Mutating a nanobody against a DUF4258 domain-containing protein

The target is a DUF4258 domain-containing protein from a Candidatus Lindowbacteria bacterium.

Target sequence: MTIIITRNAAMHILKHAVSTQEIRQAERDPVRVIARSRAAFNIVYARTHAGRLLVIVIERRPAGQFLITARDMAPWEKRFYRKKRKTRREDETD

Starting nanobody, numbered sequentially like the target: QVQLVESGGGLVQVGGSLRLSCVVSGSLFSFLAVGWYRQAPGKRREMVADIDDFGDTKYAGSVKGRFTISRDNAKKTSYLQMNNVKPEDTGVYYCRLGLYRAYWGQGTQVTVSS

The two are predicted to dock like this:
């Protein structure tokens, strides 16, 4: 689903040197990994066109899925992402 | 099922120091801002300090230079160090996660005595 990016959220992720364009690229990553929480949020592990590996946190609200934050993956998150190849749709290589 | 538990409240003399802790359950802690709020009897709950996931802090003007917020992501804990406390710092202190849906702790009482 499309991630809703408010002006404040876009400004916040700039603290992590992440642009809204990178969020849109990661959103369309065919091998993105989504971890759904019982709380009203999702954690999206995905890569950009440049191969940058991001962790994206969104909150599920009545009006849709809103961006909370995004940053580079930590080493353990990269390992998690690489292991979860099951969510890839078109590319079998890591 | 996010839970927040504040602790460290109590009686403290004017000019004294006290450290509050907020322990957060679940895996979300490192992604979220944590805010400390306080409520005196008959008053609205007011923001005291905030620390975001990047580590940037904000303070209410009444506590700048006296209070310090910090976080330890490994312990899923935020700390509020209260120095040079004043009578107007008396109240119940709450922590809150920075989500649209509010998650609050139960509160911890701080009483500043002369």

Every structure and effect here is a computed prediction, and none rests on measured binding.

What does D56Q+Y100L do to the starting nanobody, the first baseline? In CDR2, D56 forms a salt bridge with target K15, while Y100 in CDR3 lies against target E59 and R61.

Prediction: The variant is expected to be a much weaker binder. It has no reliable docked position. Glutamine lacks the charge and leucine the broad ring, and either loss could be responsible.

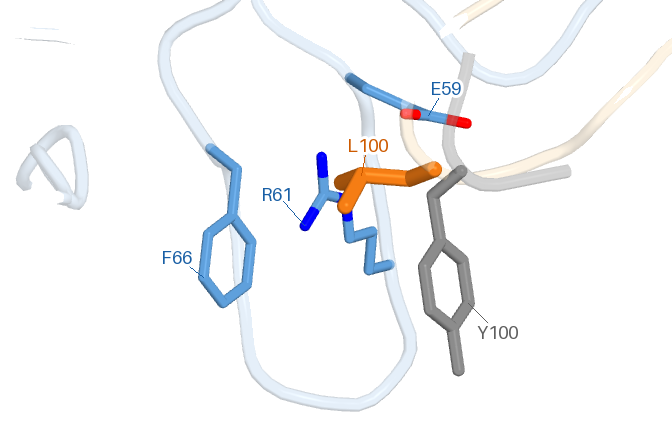
Y100L laid onto the earlier design's pose near target E59, R61 and F66, with the old side chain gray, the new one orange and target residues blue. Dashes in these pictures mark polar contacts in a single prediction; the text counts only contacts that most of the models share.

How does F31I+D53F fare? F31 in CDR1 covers the target's hydrophobic I43, V55 and V57, and D53 in CDR2 hydrogen-bonds to target H12, H16 and T69.

Prediction: The predicted effect is strongly negative. The binding geometry becomes uncertain. Phenylalanine cannot replace aspartate's hydrogen bonds, a plausible cause, though F31I may contribute.

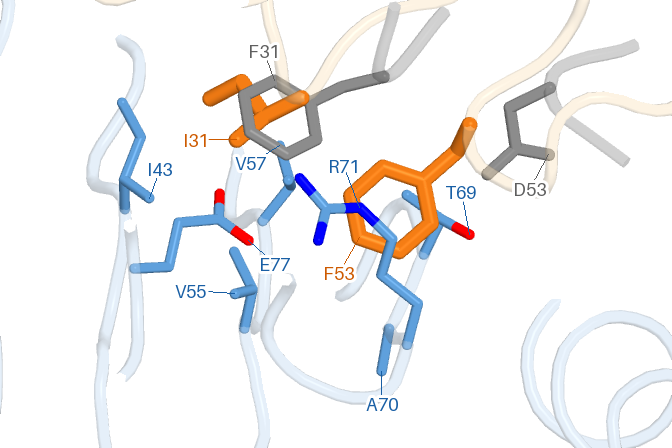
F31I+D53F, with target I43, V55, V57, T69 and R71.

What about L99K+Y100L? These CDR3 neighbors rest on the target's strands, L99 against I68 and Y100 against E59 and R61.

Prediction: The pair is predicted to be harmful. No dependable pose emerges. Y100L recurs here, suggesting that the ring matters, but the added lysine clouds the comparison.

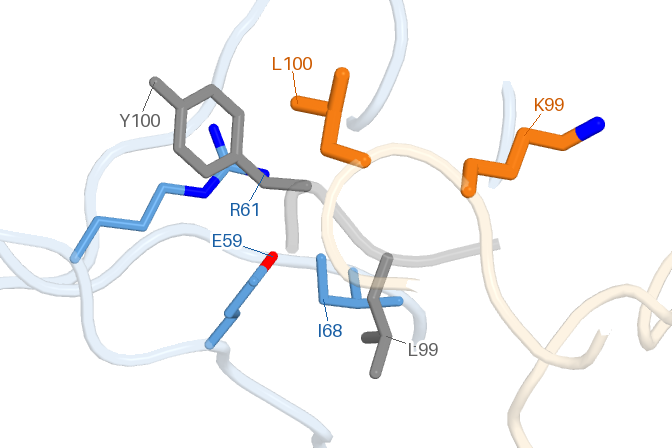
L99K+Y100L, with target E59, R61 and I68.

What follows from F31N+F54L? It replaces the ring over target I43, V55 and V57, and the CDR2 ring against K15 and H16 of the target's helix.

Prediction: Much weaker binding is expected. The nanobody cannot be placed confidently. Removing both rings may cost too much contact in this baseline, but their effects cannot be separated.

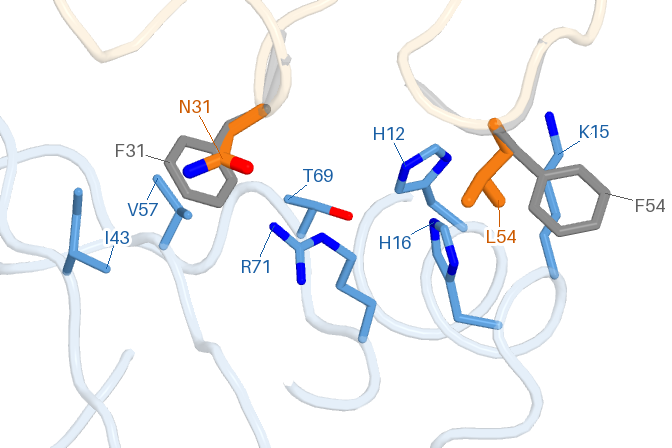
F31N+F54L laid onto the earlier design's pose, with target K15, H16, V57 and R71.

How does D52N+D56Q compare? Both CDR2 aspartates form salt bridges with target K15, and D52 also touches target H12.

Prediction: The variant is expected to be a weaker binder. Its pose is unresolved. Amides are similar to acids in shape but neutral, so the lost attraction to K15 is the likely cost.

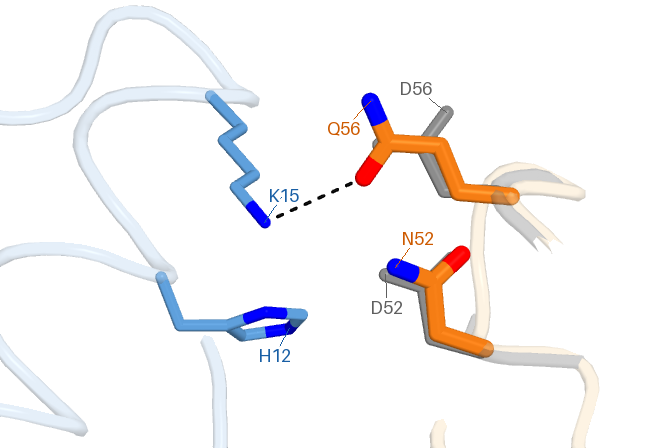
D52N+D56Q, with target H12 and K15.

What happens with D52W+Y103N? D52 sits against target H12 and pairs with K15, whereas Y103 in CDR3 only grazes target A39.

Prediction: This is predicted to be very harmful. No convincing complex forms. Tryptophan removes a charge and may crowd the helix, although Y103N could share the blame.

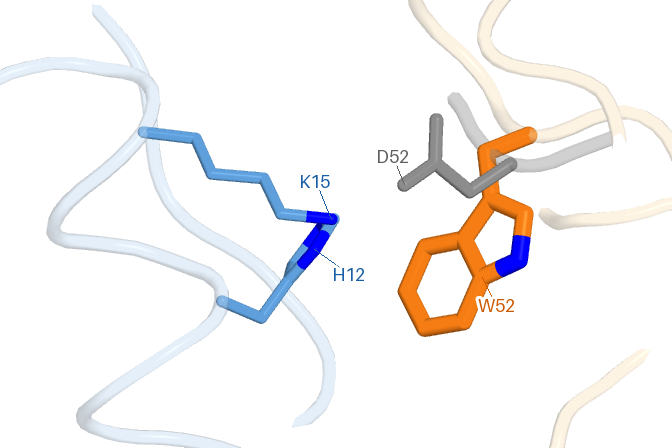
D52W, with target H12 and K15.

What is the effect of F31Q+L99R? Both replace nonpolar side chains, F31 on target I43, V55 and V57, and L99 on target I68.

Prediction: The pair is predicted to be harmless, with no clear gain, so the baseline stays. Q31 retains only V57, R99 makes no lasting contact, and the nanobody's R101 now touches target A40. Apparently neither original side chain is indispensable.

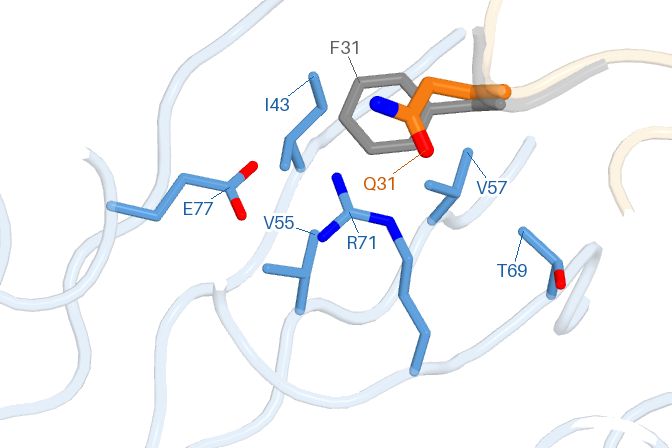
F31Q, with target I43, V55, V57 and R71.

And F31W+L99P? This puts a larger ring at the target's I43, V55 and V57 patch, and proline where leucine meets target I68.

Prediction: The predicted effect is strongly negative. The pose is left in doubt. Tryptophan may be too large, or proline may distort CDR3.

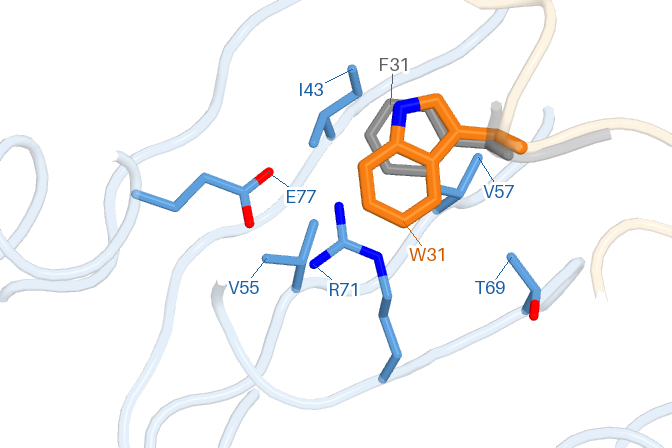
F31W, with target I43, V55, V57 and R71.

How about F31V+L99W? Now the side chain on that same patch shrinks, and the one beside target I68 grows.

Prediction: This variant is expected to be a far weaker binder. It finds no settled position. Since polar replacements were tolerated at both sites, shape probably matters more than hydrophobicity.

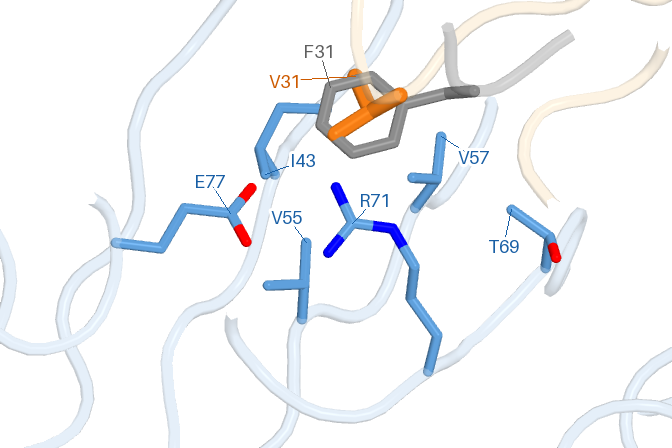
F31V, with target I43, V55, V57 and R71.

What does D53Q+F54Q do? D53 hydrogen-bonds to target H12, H16 and T69, and F54 leans on target K15 and H16.

Prediction: It is predicted to be very harmful. No trustworthy pose remains. Glutamine can form hydrogen bonds, but may be too long and lack the charge needed at 53. F54Q could also contribute.

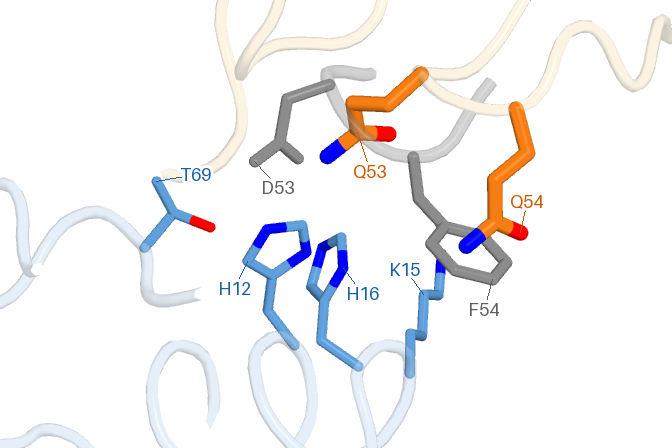
D53Q+F54Q, with target H12, K15, H16 and T69.

What comes of S27F+L28F in CDR1? S27 has no consistent contact with the target, and L28 touches target F41.

Prediction: The variant is expected to be a stronger binder and becomes the baseline. F27 reaches target I43, F28 stays on F41, and the nanobody's V2 and Y103 settle against target A39. The rings probably cover this hydrophobic surface more fully, though neither is tested alone.

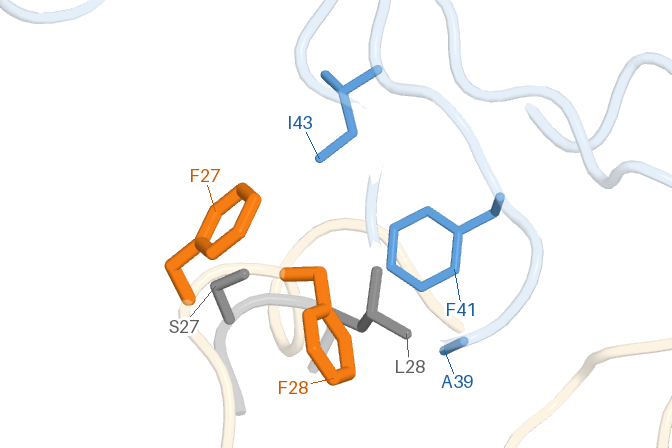
S27F+L28F, with target A39, F41 and I43.

How does D53L+L99H fare? D53 still hydrogen-bonds to target H12, H16 and T69, while L99 now lies against target E59.

Prediction: The predicted effect is strongly negative. The docking is unreliable. Every variant replacing D53 has fared badly, which points to its hydrogen bonds, although each carries another mutation.

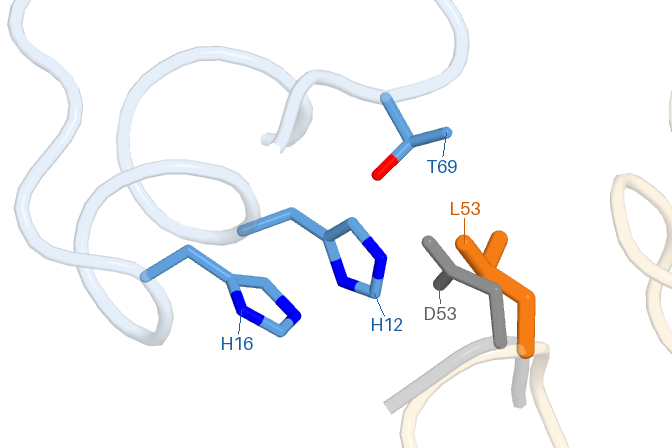
D53L, with target H12, H16 and T69.

What about F54V+L99T? Both shorten a side chain, F54 against target K15 and H16, and L99 against target E59.

Prediction: The pair is predicted to be helpful and joins the baseline. V54 keeps K15 and H16, while T99 only brushes E59. The helix apparently needs no ring here, but the contacts do not explain the gain.

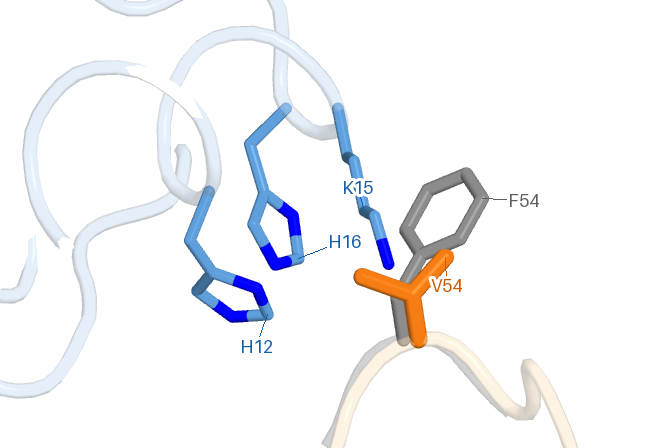
F54V, with target H12, K15 and H16.

What follows from F31L+Y100F? F31 now touches target T69 and R71 as well as I43, V55 and V57. Y100 rests on target R61, and its backbone hydrogen-bonds to target E59.

Prediction: Weaker binding is expected. L31 keeps the hydrophobic patch but loses T69 and R71, while F100 preserves the tyrosine's contacts. The shorter reach at 31 or the missing hydroxyl at 100 may be the cost.

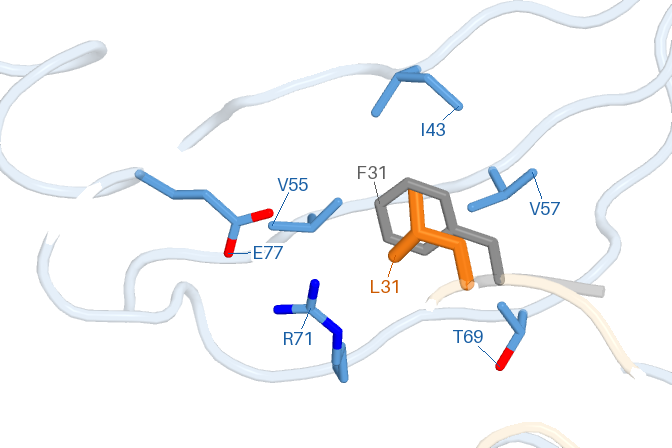
F31L, with target I43, V55, V57, T69 and R71.

What does G26L+F31N do? G26 in CDR1 makes no regular contact, and F31 spans target I43, V55, V57, T69 and R71.

Prediction: The variant is expected to be a much stronger binder and becomes the baseline. N31 touches V57 and hydrogen-bonds to R71, while L26 skims target A39. The nanobody's L32 moves from target F41 to I68, Y100 gains contact with E59 and F66, and F27 leaves I43. The new hydrogen bond and this repacking may explain the gain. F31N fared badly alongside F54L in the starting design, so its value probably depends on context.

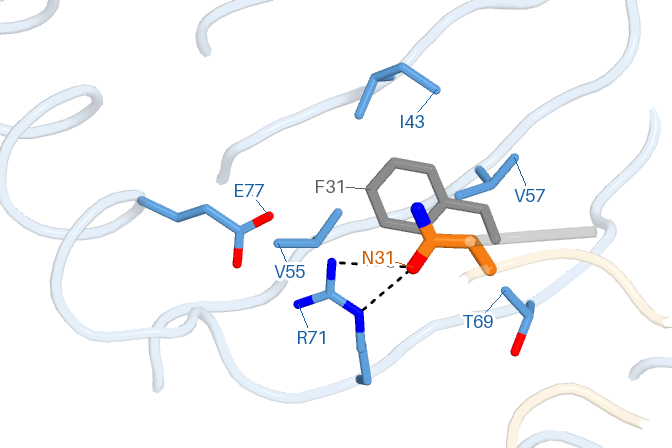
F31N, with target I43, V55, V57 and R71.

How does F27I+Y103F compare? F27 now only grazes target I43, and Y103 lies against target F41.

Prediction: The pair is predicted to be harmful. I27 has no persistent contact, and F103 only lightly touches target A39 and F41. Looser packing on this surface is a plausible reason.

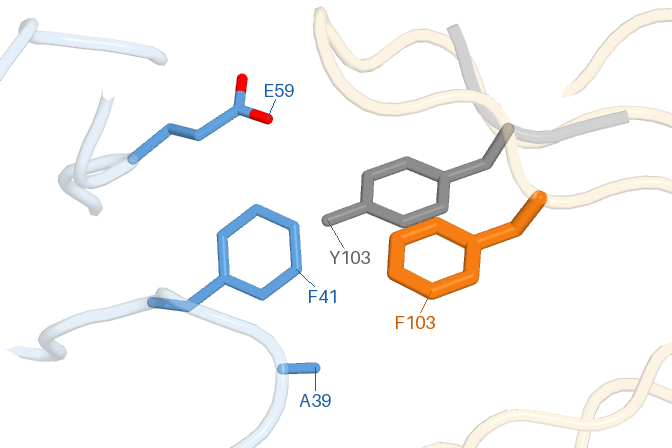
Y103F, with target A39, F41 and E59.

The best design carries G26L+S27F+L28F+F31N+F54V+L99T. It has a confidently modelled interface and is expected to be a much stronger binder than the start.

Its sequence: QVQLVESGGGLVQVGGSLRLSCVVSLFFFSNLAVGWYRQAPGKRREMVADIDDVGDTKYAGSVKGRFTISRDNAKKTSYLQMNNVKPEDTGVYYCRLGTYRAYWGQGTQVTVSS

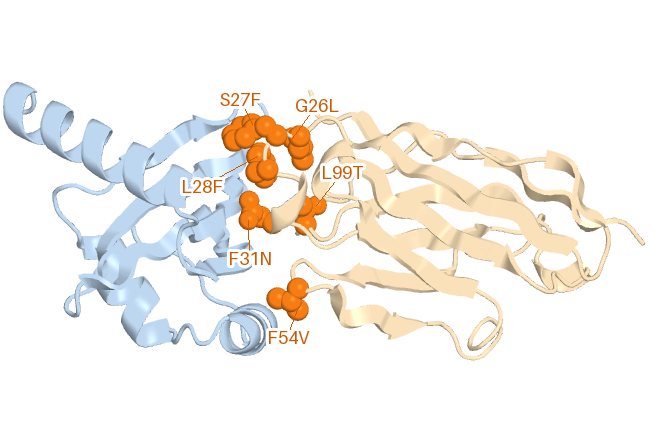
The whole final complex, with the target pale blue, the nanobody pale orange and side chains that differ from the start as orange spheres.

At the target's helix, the predictions favor short acids on the binder: D52 and D56 to pair with K15, and D53 to hydrogen-bond with H12, H16 and T69. A compact valine suffices at 54.

On the strands, they favor aromatic F28 and Y103 against target F41, with F28 also covering I43, and retain F27 and L26 nearby. A small polar N31 reaches target R71, L32 meets I68, and a small T99 lies against F41. Y100 nestles among target T6, E59, R61, F66, L67 and I68, hydrogen-bonding to T6 and the L67 backbone, while the backbones of Y100 and R101 bond to E59.

Judging from these paired mutations, the predictions favor avoiding neutral replacements for the CDR2 aspartates, substitutions at Y100, tryptophan or aliphatic residues at 31, and rings at 99.